Client: The target is an Activator of Hsp90 ATPase homologue 1/2-like C-terminal domain-containing protein from a Chitinophagaceae bacterium, and the binder is a 69-residue minibinder.

Target sequence: MAKTIFQETEFENAPSSVLYDMFLSSEHHSNIRGGMPADIQPVEGSIWNINNGHLYGKVLKLVKDKLIVLSWRSGVTSTAEDLDMIVILRFVQNNNNTIVELTHTLIPDEQRYEIYFKNWNERYWAPWKNYINSLNQE

Starting design: MTFDEIVKELRKMIETKPPEEVLDFIEEAAKKRGFKDEEEVATIEAFALVASIHPYDKIYNEFFGKYRR

Backbone model:
């Protein structure tokens, strides 16, 4: 049975519009990922990739400031036999804060589930908060 | 059910229920409450897409294969 990652992260004093735009900006996304090259555009049907194909997929659906749906593959762990994974990001405004709800599903096994679960925390949520804080200090 | 409650239930169901039950839940929610804006519709369509893409084992597909198009 496929595995699904569920994570919810609250960003303090950050509007949903800012977080949505950052994720879909090549420059901001690259900064979140520690300077890795990022190519992502807010265009349905477009191809996105991080670090020259380390992560890649297609932008499947966008609702401005509220929803991003991507197909998602790892150039390191995904095989030709694997189905594309699906990533759903909902941006839920909560007063001055935003809750980002992640659903990352169609993960083929427990080993990849554990790797991706850790990576979302280490490679996205924590560094994204640090990046926002660095911008707010100036 | 609020929309956020529907989404929370769908998140549980895509991991624990067969695709047929996920799609039935979506249909019932549409009948009882409806989906009122672009975000709600797009979110539900994303979960329907997930339920429609089969990642389950071969036995499950063979049993429910007649319901897929």
């Amino acid at each position: 049975m496929a595995k699904t990652i569920f994570q919810e992260t609250e960003f303090e004093n950050a509007p949903s519009s800012v977080l949505y735009d950052m994720f879909l900006s090549s420059e901001h996304h690259s900064n979140i990922r520690g300077g890795m090259p990022a190519d992502i555009q807010p265009v349905e049907g477009s191809i996105w990739n991080i670090n020259n194909g380390h992560l890649y997929g297609k932008v499947l659906k966008l609702v401005k400031d509220k929803l991003i749906v991507l197909s998602w593959r790892s150039g390191v762990t995904s095989t030709a036999e694997d189905l594309d994974m699906i990533v759903i990001l909902r941006f839920v405004q909560n007063n001055n804060n935003t809750i980002v709800e992640l659903t990352h599903t169609l993960i083929p096994d427990e080993q990849r589930y554990e790797i991706y679960f850790k990576n979302w925390n280490e490679r996205y949520w924590a560094p994204w908060k640090n990046y926002i804080n660095s911008l707010n200090q100036e | 059910m609020t929309f956020d409650e529907i989404v929370k239930e769908l998140r549980k169901m895509i991991e624990t229920k067969p695709p047929e039950e996920v799609l039935d839940f979506i249909e019932e929610a549409a009948k009882k409450r409806g989906f009122k804006d672009e975000e709600e519709v797009a979110t539900i369509e994303a979960f329907a897409l997930v339920a429609s893409i089969h990642p389950y084992d071969k036995i499950y597909n063979e049993f429910f294969g007649k319901y897929r198009r």

How does the design sit?

Consultant: Every structure and binding outcome here is a model's prediction, not a measurement. The binder lays helices 1 and 3 across the target's strands. On helix 1, D4 and V7 meet target R90, while R11 rests against target F6, pairs with E8 and hydrogen-bonds to T103 and the L102 backbone. On helix 3, A46, F47 and V50 cover a largely hydrophobic patch of target V69, I86, I88 and T105. Binder E38 touches target V63, and binder E39 reaches target K66 and R90.

Client: What do E15A, K32D and E38D do in the first round?

Consultant: Predicted binding is about unchanged, so the starting design remains the template, the best so far. Binder A15 keeps the contact with target F6 and adds T4, the shorter D38 leaves target V63, and position 32 stays off the interface. As the pose shifts, binder E39 gives up target R90 and touches V63, and binder E45 pairs with target K61. These changes may cancel.

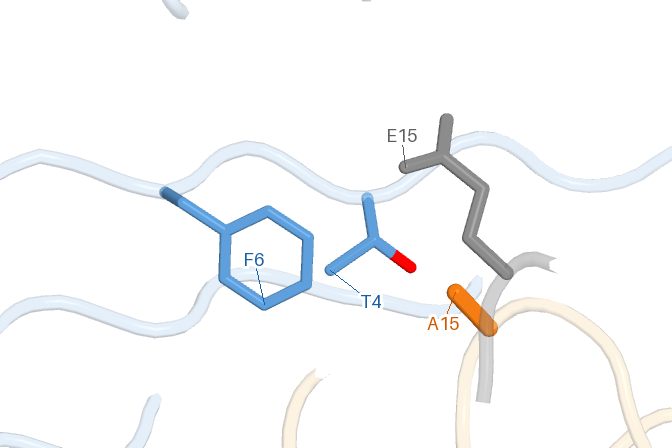
E15A beside target T4 and F6, with the old side chain gray, the new one orange and target residues blue. Dashes in these pictures mark polar contacts in a single prediction; the text counts only contacts that most of the models share.

Client: And V7I, I14V and E15D, all on helix 1?

Consultant: They are predicted to diminish binding. In the template, V7 leans on target R90, E15 on F6, and I14 grazes T4, T103 and T105. Reshaping all three may spoil the helix's fit, but the variant has no reliable pose to show how.

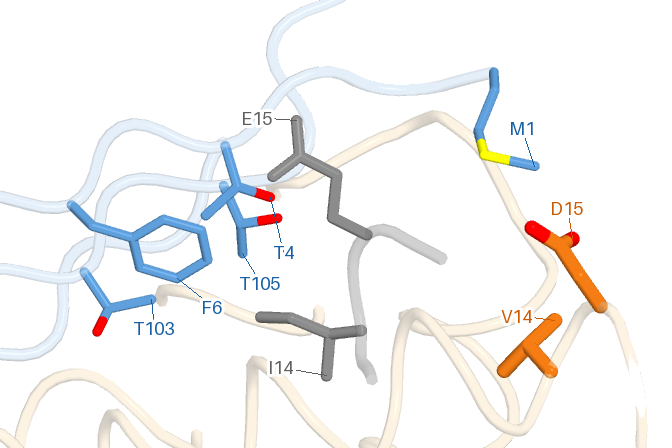
E15D and I14V laid onto the template's pose, near target T4, F6, T103 and T105.

Client: How about I14Q, E15I and F47M?

Consultant: That is a large predicted loss, with the binder's placement uncertain. Glutamine makes position 14 polar, isoleucine puts a branched side chain beside target F6, and methionine replaces the ring that lay against target I88. Any of these could contribute.

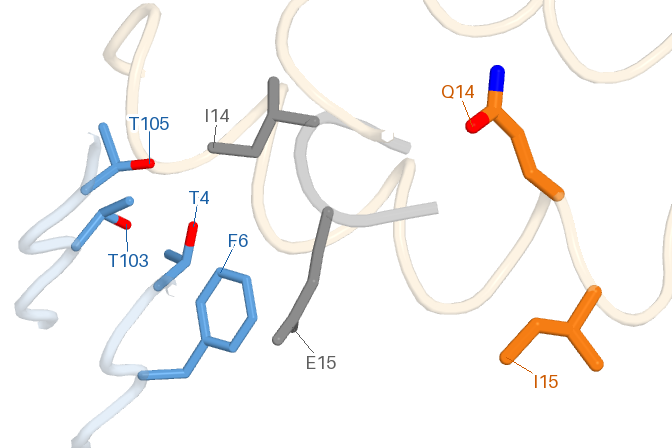
E15I and I14Q laid onto the template's pose, with target T4, F6, T103 and T105.

Client: What happens with D4E and R11Y?

Consultant: The variant is less likely to bind, by the model, and has no dependable pose. Glutamate keeps the charge that D4 offered target R90, but lengthens its reach. Tyrosine cannot reproduce R11's salt bridge to target E8, which is one plausible cost.

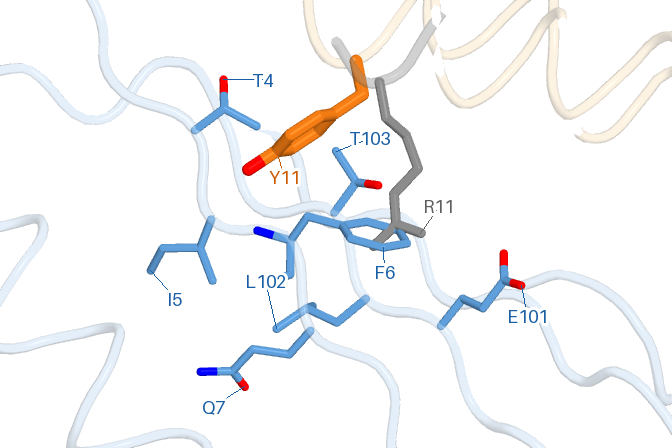
R11Y among target residues including F6, E101, L102 and T103.

Client: Next are E15A, A42G and A48R.

Consultant: These come out ahead in the prediction, and all three enter the template. A15 still touches target F6. Where A42 lay against target K61, G42 only brushes K61, V63 and L67, and position 48 has no lasting contact before or after. The pose shifts and binder E45 pairs with target K61, perhaps helped by the room glycine leaves. That bridge and E15A also appeared in round one without a gain, so neither is a sufficient explanation.

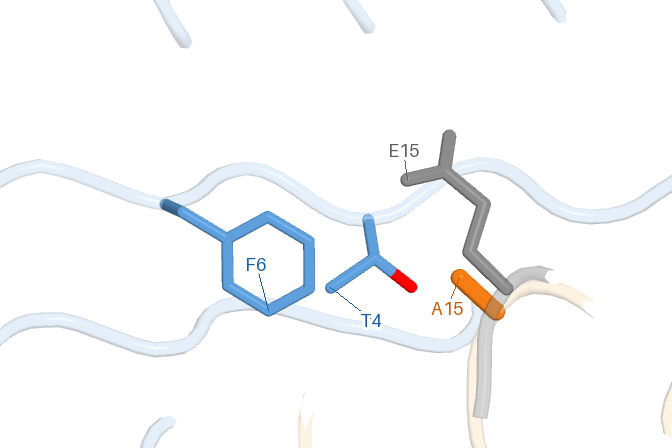
E15A next to target T4 and F6.

Client: What of K32E and P55L?

Consultant: They are predicted to boost binding greatly, and both are carried forward. Position 32, on helix 2, stays clear of the target. P55 had come to rest against target L83 and L106; L55 holds no steady contact, but binder D57 now meets L83. Removing proline may let this stretch of helix 3 settle better, though the charge reversal at 32 could also contribute.

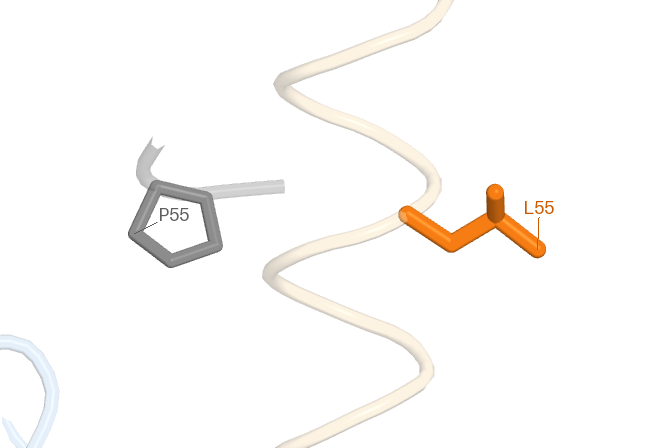
P55L with the old binder laid onto the new pose, and no target residue close enough to be drawn.

Client: How do K12L and D57M fare?

Consultant: They fall far behind in the prediction. Position 12 only skims target F6 either way, and M57 touches target L83 as aspartate did. However, binder I53 loses target L83 and I86, while binder I14 moves from target T105 to T4. Binder H54 gains target L106, but the looser hydrophobic contact around I53 may outweigh that.

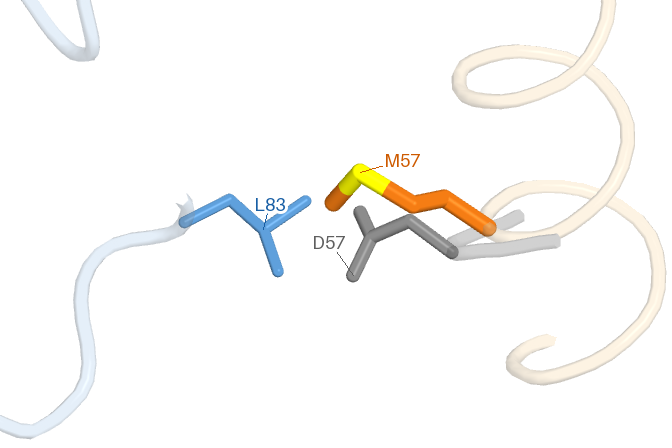
D57M beside target L83.

Client: And R11K with D57V?

Consultant: A predicted loss. K11 keeps target F6 and forms salt bridges with E8 and E101, but lacks arginine's hydrogen bonds to L102 and T103. V57 scarcely reaches target L83, and binder I53, I14 and A15 each lose a contact. Positive charge alone may not be enough at 11, although position 57 could share the blame.

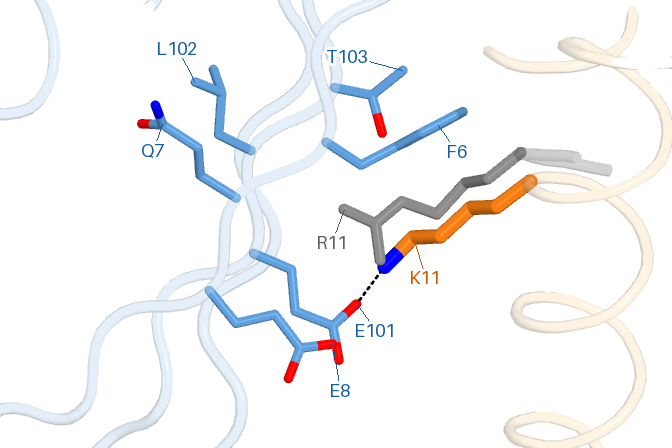
R11K with target F6, Q7, E8, E101, L102 and T103.

Client: What does the model make of R11M and E38L?

Consultant: It finds this variant much less likely to bind. M11 lies against target F6, I88, E101 and L102 and has a backbone hydrogen bond with T103, but arginine's polar side-chain interactions are gone. Binder K8 pairs with target E8 and E101 instead. L38 leaves target V63, and binder I53 leaves target L83. Extra hydrophobic contact at 11 seems not to cover these losses.

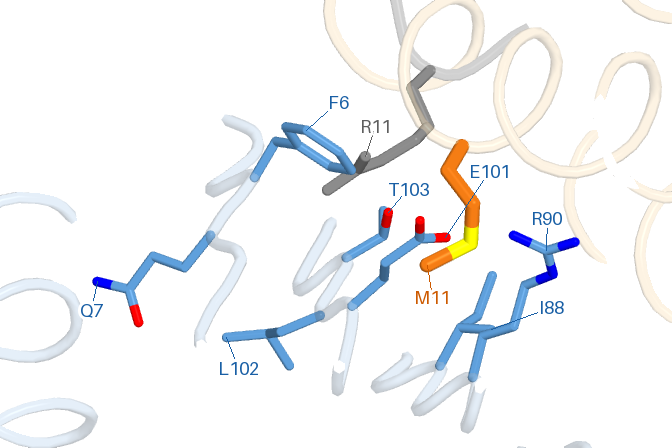
R11M among target residues including F6, I88, E101, L102 and T103.

Client: What about F3L and R11H?

Consultant: They come out level in the prediction, so the template stays. Position 3 just grazes target R90 with either residue. H11 loses the salt bridge and the bond to target L102, yet keeps F6 and the hydrogen bond to T103. That suggests a polar side chain reaching T103 matters more than charge. Contacts also shift elsewhere, and a new hydrogen bond from binder H54 to target T105 may compensate.

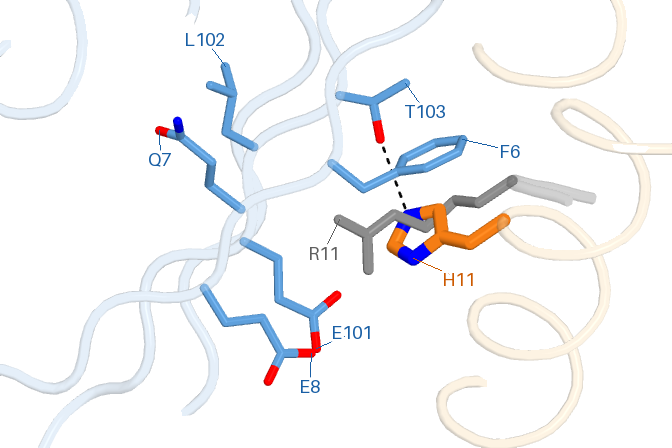
R11H with target F6, Q7, E8, E101, L102 and T103.

Client: Then R11I, E38F and F47W?

Consultant: These are predicted to diminish binding sharply, and the model cannot place the binder with confidence. Isoleucine has no polar group for target E8 or T103, while larger side chains replace those that met target V63 and I88. Lost hydrogen bonds and crowding are both plausible.

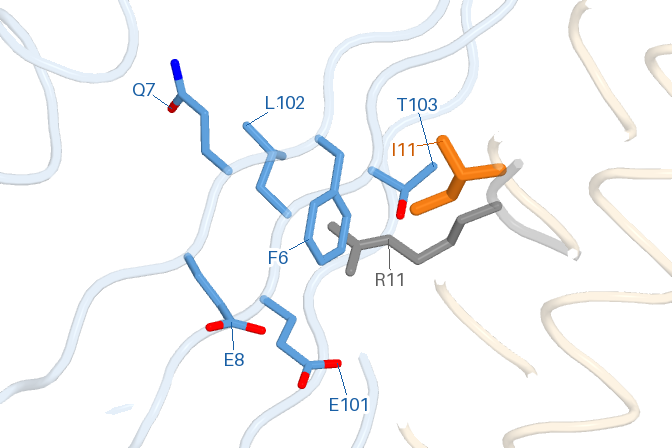
R11I shown with target F6, Q7, E8, E101, L102 and T103.

Client: How do I14V and A29V turn out?

Consultant: There is no real predicted gain or loss, and neither is kept. I14 lay against target T105, whereas the smaller valine only brushes T4 and T105. Position 29 on helix 2 stays away from the interface. Full contact at 14 appears dispensable here.

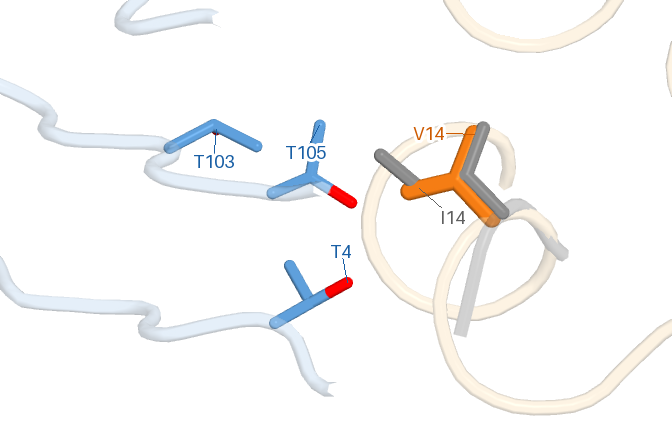
I14V near target T4, T103 and T105.

Client: And F3Y with K12L?

Consultant: The variant is about as likely to bind, by the model, so the template stands. Both positions remain peripheral, 3 by target R90 and 12 by target F6, and binder E39 loses a salt bridge to R90 at no evident cost. Since K12L is tolerated here, D57M becomes the likelier cause of round seven's loss.

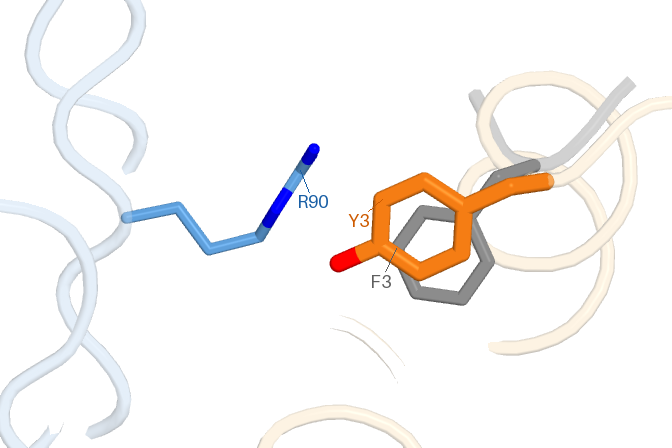
F3Y beside target R90.

Client: What do R48A and D57E do?

Consultant: They come out behind in the prediction. Position 48 has no steady target contact either way, E57 still touches target L83, and binder H54 gains target L106, so the contacts do not explain it. Aspartate's shorter length may suit 57, or R48 may help indirectly.

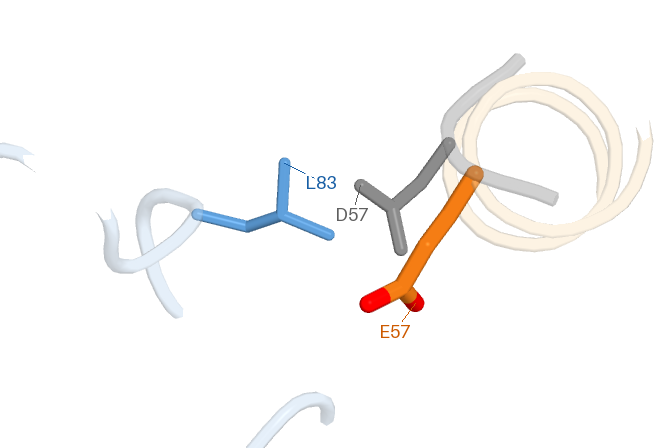
D57E next to target L83.

Client: What about H54R and F63N?

Consultant: The pair is predicted to boost binding and joins the template. H54 only grazed target L106, whereas R54 lies against it, plausibly using its long aliphatic stem. Position 63 has no steady target contact as either residue. The credit remains uncertain, because F63N is not tested separately and H54 also reached L106 in several poorer variants.

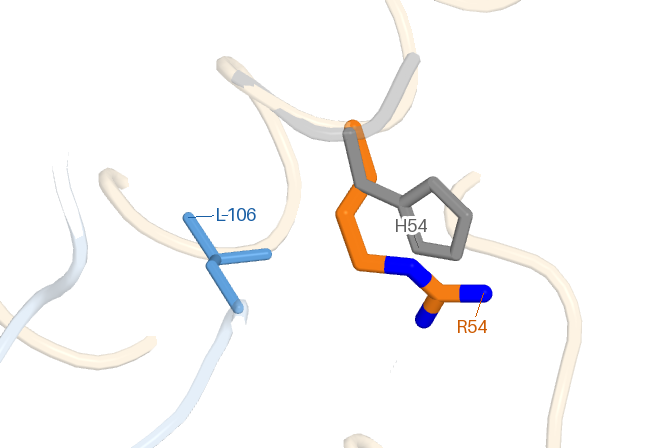
H54R beside target L106.

Client: How does the design fare with A15H and V50M?

Consultant: It suffers a large predicted loss and has no trustworthy pose. In the template, A15 sits against target F6, and V50 nestles among target I86, T105 and L106. Both replacements add bulk, and a long methionine may not fit where valine does.

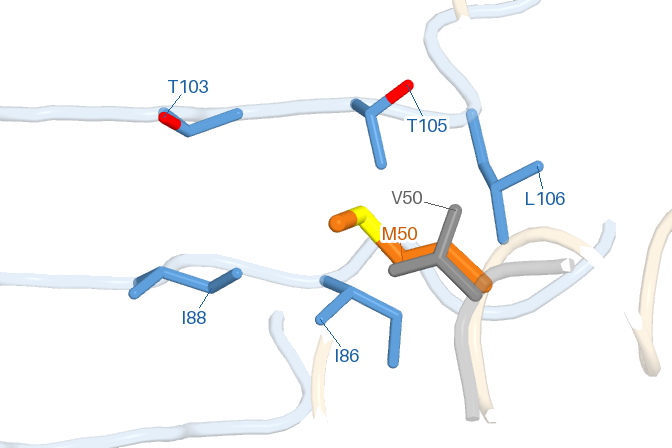
V50M with target I86, I88, T103, T105 and L106.

Client: And E38N with E39D?

Consultant: By the model, that variant is far less likely to bind. N38 only skims target V63, and D39 still touches target K66 but loses the salt bridge. Both side chains are shorter, so reach may be the problem. Position 38 lost V63 in round one with no net change, which tentatively points toward 39.

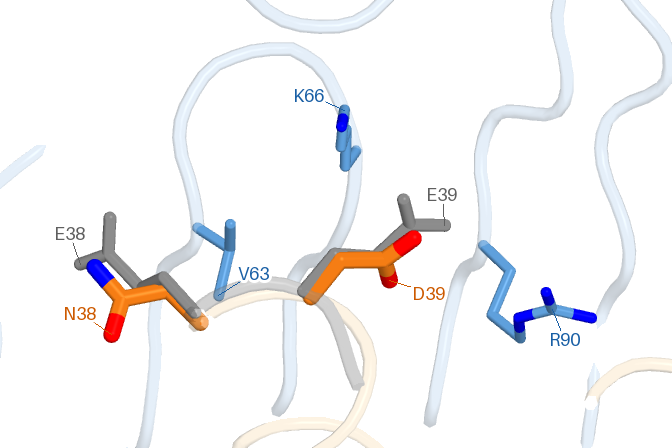
E39D and E38N with target V63, K66 and R90.

Client: Which design is best overall?

Consultant: The template from round fifteen, carrying E15A, K32E, A42G, A48R, H54R, P55L and F63N. It comes out far ahead of the start in the prediction, with a confidently modelled interface.

Final design: MTFDEIVKELRKMIATKPPEEVLDFIEEAAKERGFKDEEEVGTIEAFRLVASIRLYDKIYNENFGKYRR

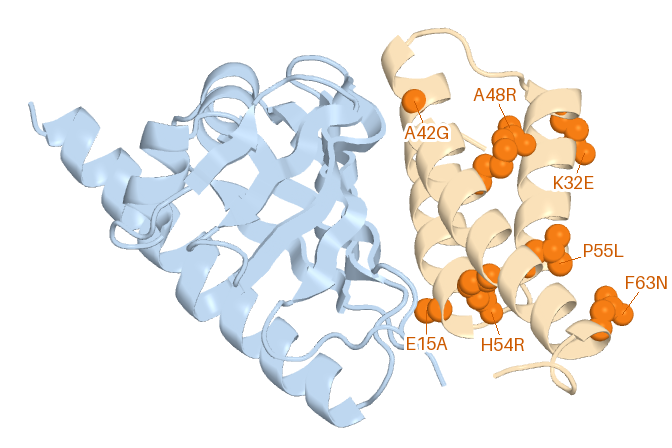
The whole final complex, with the target pale blue, the binder pale orange and the side chains that differ from the start as orange spheres.

Client: So what does this target want from a binder?

Consultant: The predictions favor a hydrophobic center, with binder A46, F47, V50 and I53 covering target V69, I88, I86, L83 and L106. Around it, they favor acidic partners for the target's basic residues: binder D4 for R90, E39 for K66 and E45 for K61. At binder position 11, they favor a side chain that lies against target F6 and hydrogen-bonds to T103. Arginine also pairs with E8 and E101, while histidine appears tolerated. The best design has small residues at 15 and 42, arginine at 54 against target L106, leucine in place of proline at 55, and aspartate at 57 against target L83.

The predictions disfavor hydrophobic residues or lysine at 11, replacing F47 or D57, adding bulk at 15 and 50 together, and shortening 38 and 39 together. Every round combines replacements, so these preferences for individual positions remain inferences.